# Side-chain edits to a nanobody directed at a Microvirga DUF6455 protein

The target is a DUF6455 family protein from an unclassified Microvirga.

Target sequence: MGSGSPKEPTLRARSWPRSRWVERQASLFGRMMERVGAQPGATARERFEGGFAAACRRCLACPNATDCGRWLEGGGAGEPPSFCANAAFLNRVRASGTA

Starting nanobody sequence: DVQLQASGGGSVQAGGSLRLSCVASQNISRFMFMGWYRQVPGSQRERVALIWDGRIEYAGSVEGRFTISRDNAKNSIYLQMNNLKPEDSAVYYCRAFGWRDYWGQGTQVTVSS

Predicted structure:
């Protein structure tokens, strides 16, 4: 038997397939952005371009996905919840406006 | 908005190769998550390959045979499919997602024994 260790897909080993986790976390991020009114237009998207990548990375590593899901299911809206690692980023995007 | 156009499908005998292309109408560098999915009629669409933040994951059934790649200069992602098997027959869809979610229209791949 090969290495005896589990297969080693160097960037994707987890108890769930990593891409399924990625899809779930991307959905939570998109839903959070919508609920807090952080839906930037094209100009604002370009201004925060590097920030969106960092925000996605925070959601991929988020320890609060359960709290996030509960907040969203409970009808959360407006100001981002304090547990969210992206709260500061989302506040900057929503304050810069949309248009 | 963003439109994704998938192409490169066709009919091939088992053991053959195909290369799928997906061209976006706008700059794809804005999407952190991109991938290829496939669907056989009557089944759920399944993930085939996903690329994000310099990382790649394949479905176990295609690992070692398929290679996803991304070329931001050509606004394209690709799926190189080698050593094709009849069970790879499906409609293949490309996807670009993150803060928004876009799907291509699909391209048919048919592998005969």

All structures and outcomes here are computed predictions, with no laboratory measurement behind them.

(1) The Asp53→Trp + Arg55→Lys variant shows reduced predicted binding relative to the starting design, which remains the reference. In the binder's CDR2, Asp53 forms a salt bridge with target Arg57, while Arg55 lies near the like-charged target Arg18. The variant cannot be placed reliably, so its contacts are unknown. A plausible reading is that tryptophan gives up the charge pair while lysine preserves the repulsion.

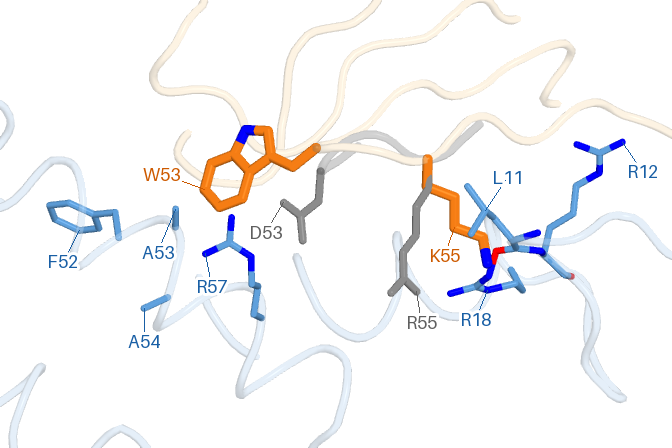
Asp53→Trp + Arg55→Lys laid onto the earlier pose, with old side chains gray, new ones orange and target residues, including Arg18 and Arg57, blue. In every panel, a dashed line is a polar contact in that particular model; the text counts only contacts that most of the models share.

(2) The model says that Met32→Glu + Trp99→Ile greatly weakens the interface, and the reference stands. Met32 in CDR1 rests against target Ala53, Cys56 and Arg57, and Trp99 in CDR3 against target Met33, Pro40 and Arg45. No dependable pose emerges for the variant. Burying a carboxylate and removing a broad aromatic ring could each be costly on these partly nonpolar surfaces.

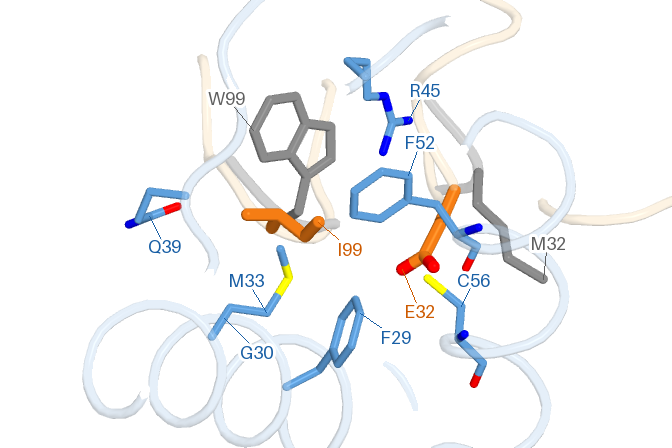
Met32→Glu + Trp99→Ile laid onto the earlier pose, near target Met33, Arg45, Phe52 and Cys56.

(3) For Leu50→Val + Tyr58→Glu, the predicted effect on binding is about neutral, and neither CDR2 edit is kept. Leu50 touches target Ser19, whereas the shorter valine has no lasting partner, and position 58 has none before or after. The pose shifts, moving binder Trp52 from target Val22 to Cys56 and Arg57. The Leu50 contact therefore seems dispensable, at least in this arrangement.

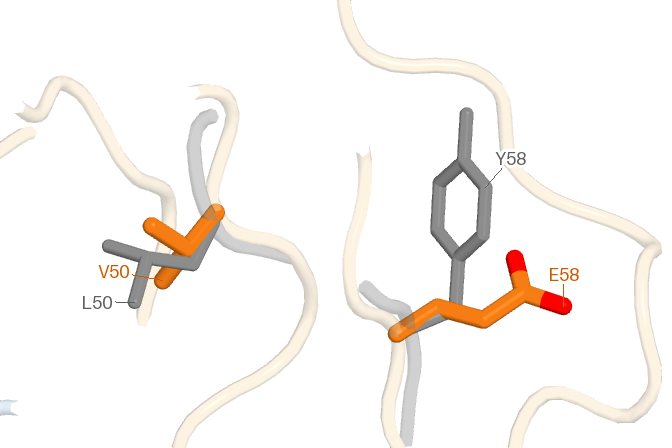
Leu50→Val + Tyr58→Glu, with the old binder laid onto the new pose and no target residue near enough to draw.

(4) The Arg55→Tyr + Glu57→Asp variant shows improved predicted binding and becomes the reference. In CDR2, Tyr55 only grazes target Arg18, but it removes the positive charge that lay beside it. Asp57 gives up glutamate's packing against that arginine, keeps the hydrogen bond to the backbone of target Ser19 and adds one to its side chain. Relief of repulsion and a better-placed carboxylate may both contribute; this step does not separate them.

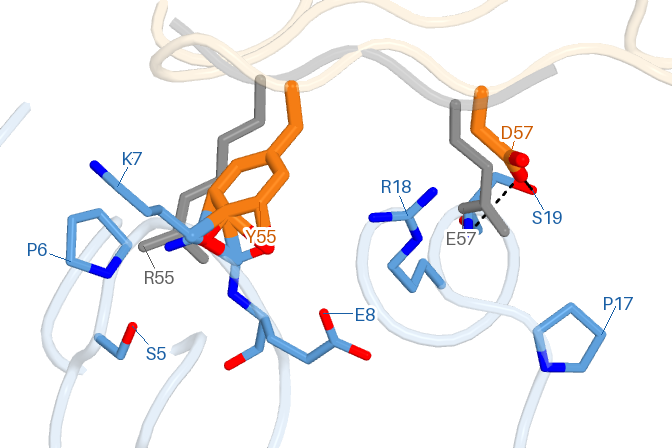
Arg55→Tyr + Glu57→Asp beside target Pro17, Arg18 and Ser19.

(5) According to the model, Leu50→Ile + Asp53→Glu weakens the interface, so the pair is dropped. Ile50 only brushes target Ser19 and Glu23, where leucine packed against the serine. Glu53 retains the salt bridge with target Arg57, yet the pose shifts: binder Met32 loses target Ala53, Cys56 and Arg57, and binder Trp52 takes them up. A longer acid or a differently branched side chain may thus disturb the fit even when a charge pair survives.

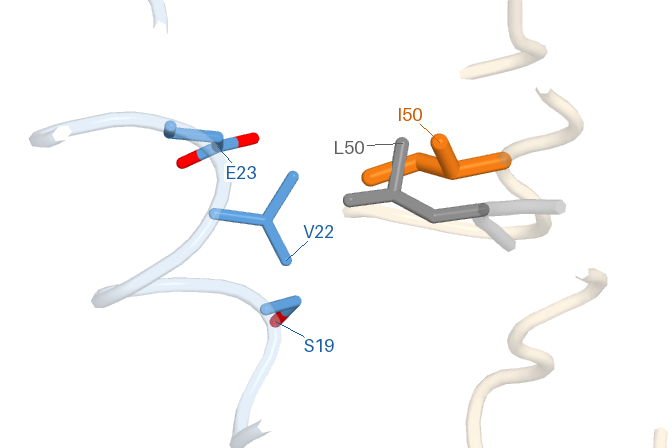
Leu50→Ile beside target Ser19, Val22 and Glu23.

(6) For Phe33→Trp + Tyr55→Trp, the computed verdict on binding is unfavorable, and the reference is unchanged. Phe33 in CDR1 lies against target Val22, Ala26, Cys56 and Leu60, and tryptophan keeps all but Cys56. Position 55 trades a faint contact with target Arg18 for one with target Trp16. The binder shifts and its Met32 again loses its packing, perhaps because the larger ring next door is hard to accommodate.

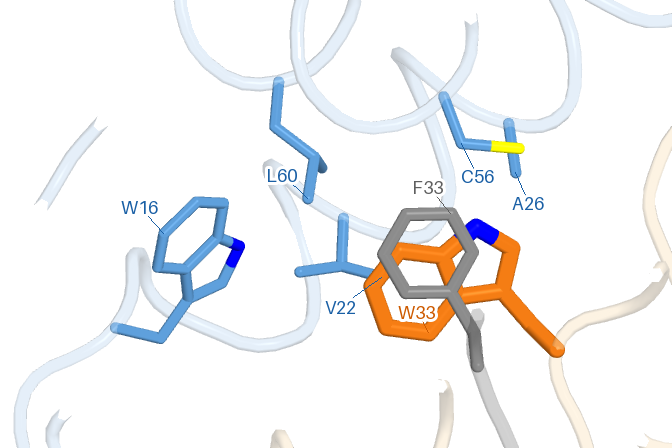
Phe33→Trp among target Trp16, Val22, Ala26, Cys56 and Leu60.

(7) The Phe33→Asp + Gly98→Ile variant shows greatly reduced predicted binding and is set aside. Phe33 covers the hydrophobic patch around target Val22 and Leu60, while Gly98 in CDR3 lightly touches target Ala26, Phe29, Gly30 and Cys56. The variant's placement is too uncertain to assign contacts. Aspartate probably suits the nonpolar patch poorly, and isoleucine may crowd the target or restrict a loop shape that glycine allows.

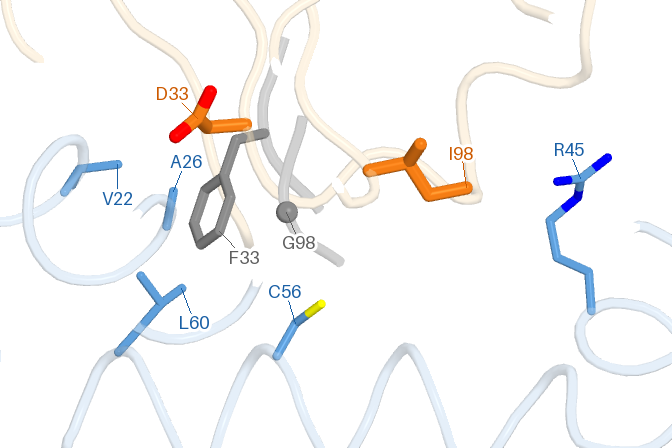
Phe33→Asp + Gly98→Ile with target Val22, Ala26, Arg45, Cys56 and Leu60.

(8) The model indicates that Leu50→Asn + Arg100→Phe weakens the interface, and neither edit is retained. Arg100 in CDR3 donates a hydrogen bond to the backbone of target Pro40, although it sits near target Arg45. Phenylalanine removes both the like charge and the bond, merely skimming target Gln39 and Pro40. Asn50 exchanges packing on target Ser19 for marginal contact with Trp16 and Glu23, and binder Met32 loses its partners as the pose shifts. These losses apparently outweigh any electrostatic relief.

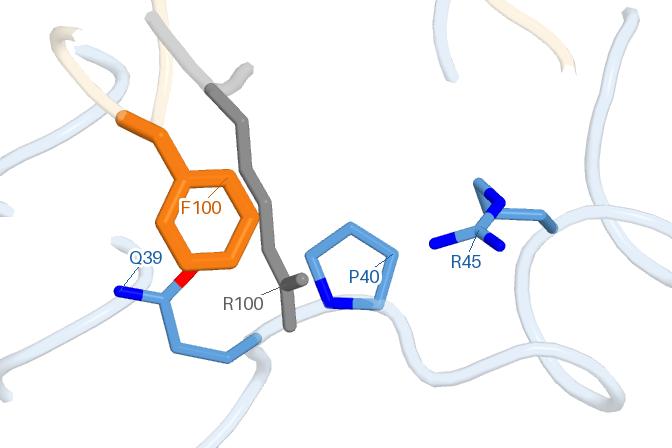
Arg100→Phe beside target Gln39, Pro40 and Arg45.

(9) For Asp57→His + Arg100→Leu, the binding prediction is strongly unfavorable, leaving the reference in place. His57 still hydrogen bonds to target Ser19 and reaches target Trp16, but lacks aspartate's bond to the serine backbone. Leu100 lies against target Pro40 and Arg45 without arginine's bond to the proline backbone. The pose shifts, and binder Trp52 leaves target Val22. The two backbone bonds may position the binder in a way that added packing cannot.

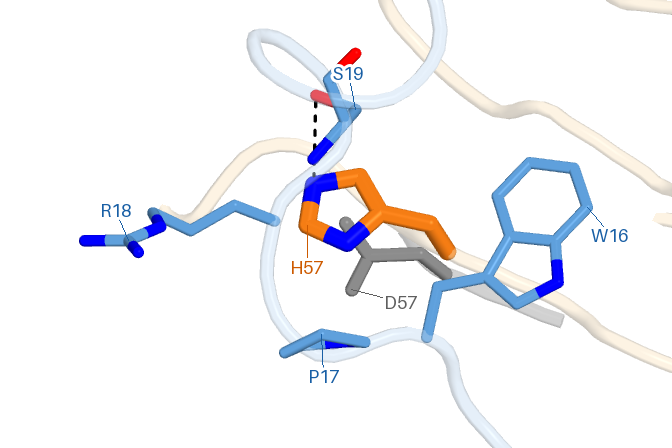
Asp57→His beside target Trp16, Pro17, Arg18 and Ser19.

(10) The Gln26→Trp + Leu50→Met variant shows reduced predicted binding and is not carried forward. Gln26 in CDR1 hydrogen bonds to target Arg45, whereas tryptophan finds no stable contact. Met50 keeps leucine's contact with target Ser19 and extends to Val22. The lost hydrogen bond is the more visible explanation, although a cost from the flexible methionine cannot be excluded.

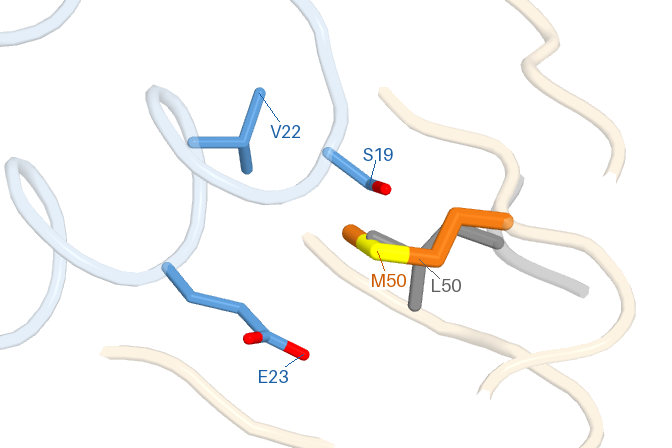
Leu50→Met beside target Ser19, Val22 and Glu23.

(11) The model says that Phe33→Leu + Trp99→Phe strengthens the interface, and this variant becomes the reference. Leu33 keeps only target Val22 of phenylalanine's partners. Phe99 retains target Met33, Pro40, Arg45 and Phe52, loses Phe29, and gains Phe48 and Phe89, suggesting that the smaller ring fits this aromatic pocket better. In the shifted pose, binder Met32 moves from target Ala53 and Arg57 to Ala26 and Leu60, which position 33 has vacated, and binder Asp1 forms a salt bridge with target Arg45. Either edit could drive this repacking.

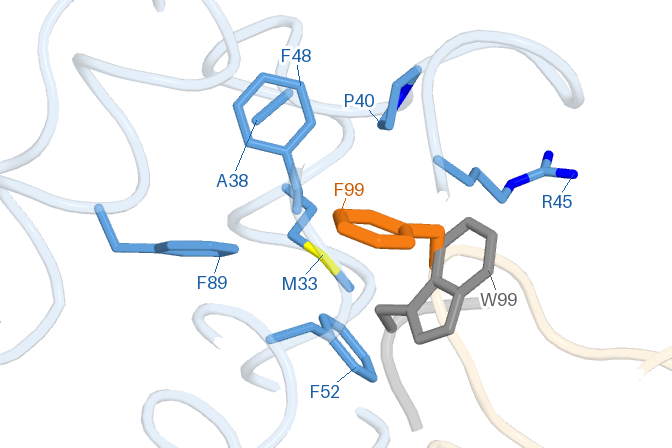
Trp99→Phe among target Met33, Pro40, Arg45, Phe48, Phe52 and Phe89.

(12) For Met32→Leu + Phe99→Val, the computed verdict on binding is strongly unfavorable, and the pair is discarded. The binder adopts a different pose. Met32 spanned target Gln25, Ala26, Cys56, Cys59 and Leu60, but Leu32 keeps only Cys56 and moves to Phe29, Met33, Pro40 and Phe52. It thereby occupies part of the pocket that held binder Phe99, while Val99 lies outside against target Glu34. Valine may be too small to anchor CDR3, and leucine may lack methionine's reach.

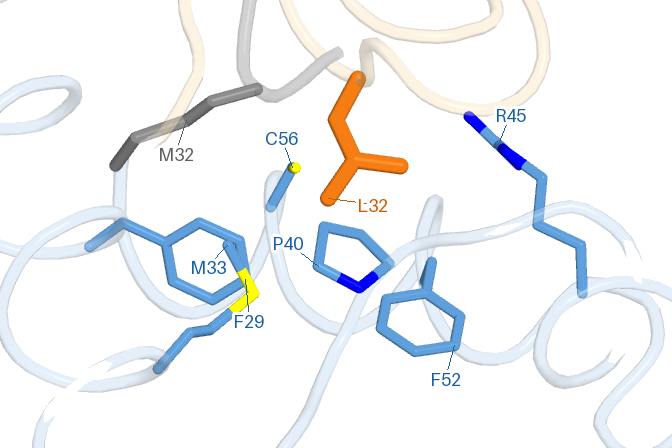
Met32→Leu, with the old binder laid onto the new pose, near target Phe29, Met33, Pro40, Phe52 and Cys56.

(13) The Arg30→Leu + Phe99→Glu variant shows reduced predicted binding, so the reference holds. Arg30 in CDR1 rests against target Glu49, but in the variant's different pose Leu30 only grazes target Pro40 and Gly41. Glu99, like valine before it, leaves the pocket for target Glu34. A charged side chain would be expected to avoid so hydrophobic a site, though the share due to each edit is unresolved.

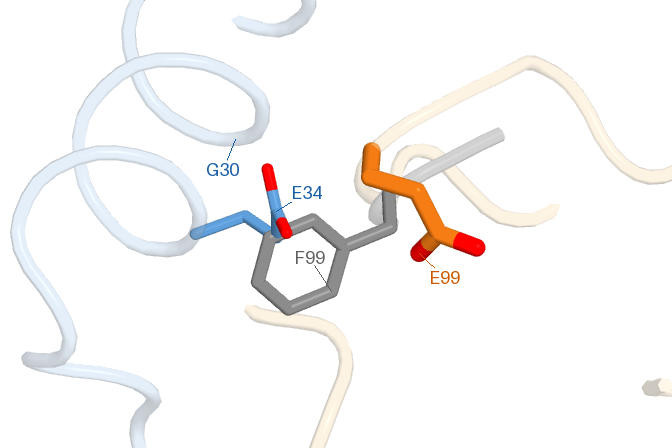
Phe99→Glu, with the old binder laid onto the new pose, near target Gly30 and Glu34.

(14) According to the model, Arg30→Leu + Phe97→Gln strengthens the interface, and both edits enter the reference. Leu30 keeps arginine's contact with target Glu49 and adds Arg45 and Glu46, plausibly along their aliphatic stems. Gln97 in CDR3 keeps target Ala26 but loses Gly30. New hydrogen bonds join binder Gln26 to target Arg45, and binder Asn27 and Ser29 to target Glu49. Because step 13 shares Arg30→Leu, its decline more likely reflects Phe99→Glu, although Leu30 is not tested alone.

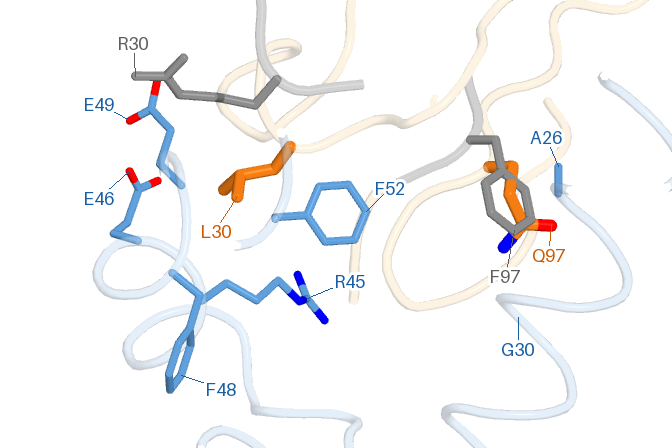
Arg30→Leu + Phe97→Gln with target Ala26, Gly30, Arg45, Glu46 and Glu49.

(15) For Met32→Gln + Trp52→Phe, the binding prediction is strongly unfavorable, and the reference stays. Gln32 hydrogen bonds to the backbone of target Ala26 and still touches Phe29, but loses methionine's contacts with Gln25, Cys56, Cys59 and Leu60. The binder's new Phe52 in CDR2 spreads from target Val22 onto Ala26, Cys56 and Leu60. As the pose shifts, binder Asp1, Gln26 and Asn27 lose their polar links to target Arg45 and Glu49. Covering the hydrophobic patch from another position seems to pull these links apart.

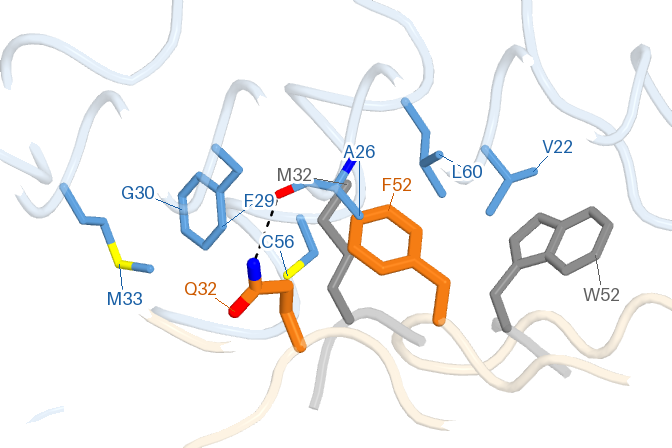
Met32→Gln + Trp52→Phe with target Val22, Ala26, Phe29, Cys56 and Leu60.

(16) The Gly98→Trp + Tyr102→Gln variant shows greatly reduced predicted binding and is not adopted. In CDR3, Gly98 sits lightly against target Met33 and Phe52, whereas tryptophan lies on Pro40 and Arg45. Tyr102 hydrogen bonds to target Arg45, while glutamine has no persistent contact. The pose shifts, breaking the salt bridge of binder Asp1 and the bonds from binder Asn27 and Ser29 to target Glu49. Added bulk and the missing tyrosine bond may both unsettle this polar network.

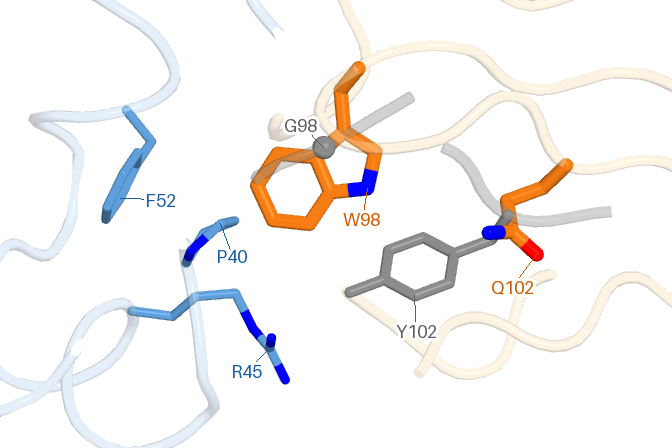
Gly98→Trp + Tyr102→Gln with target Pro40, Arg45 and Phe52.

The best design overall is that of step 14, which is predicted to bind far better than the start. It combines the edits of steps 4, 11 and 14: Arg30→Leu + Phe33→Leu + Arg55→Tyr + Glu57→Asp + Phe97→Gln + Trp99→Phe.

Final nanobody sequence: DVQLQASGGGSVQAGGSLRLSCVASQNISLFMLMGWYRQVPGSQRERVALIWDGYIDYAGSVEGRFTISRDNAKNSIYLQMNNLKPEDSAVYYCRAQGFRDYWGQGTQVTVSS

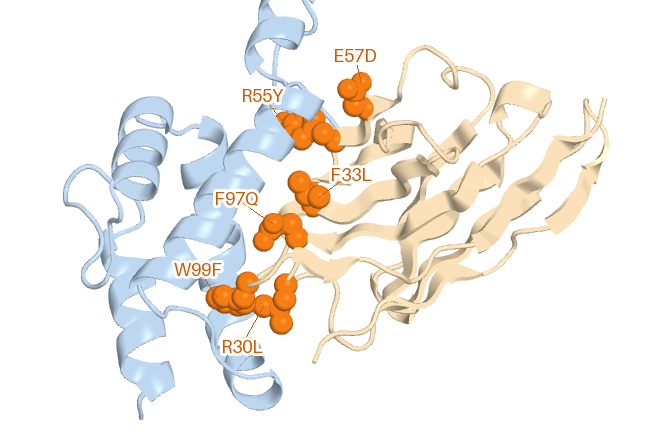
The whole final complex, with the target pale blue, the binder pale orange and side chains that differ from the start as orange spheres.

The predictions favor two hydrophobic anchors in this confidently modelled interface. Binder position 99 suits a phenyl ring, lodged among target Met33, Pro40, Arg45, Phe52 and Phe89. Position 32 suits a long, flexible methionine reaching across target Ala26, Phe29, Cys56, Cys59 and Leu60, with a modest leucine at 33 and binder Trp52 covering target Val22.

Around these anchors, the predictions favor well-matched polar groups. Target Ser19 takes hydrogen bonds from binder Asp57 and Arg47, and target Glu23 pairs with binder Tyr37, Arg47 and Arg95. Target Arg45 is held by binder Asp1, Gln26 and Tyr102, and target Glu49 by binder Asn27 and Ser29, with Leu30 alongside. The preferred binder also has aspartate at 53, an uncharged tyrosine at 55, glutamine at 97 and a hydrogen-bonding arginine at 100.

Since all edits come in pairs, the cautions for single positions are inferences. The predictions disfavor acids at binder positions 32, 33 and 99, replacement of Met32, tryptophan at 33, small aliphatic residues at 99, bulk in place of Gly98, and nonpolar substitutes for side chains that hydrogen bond to the target.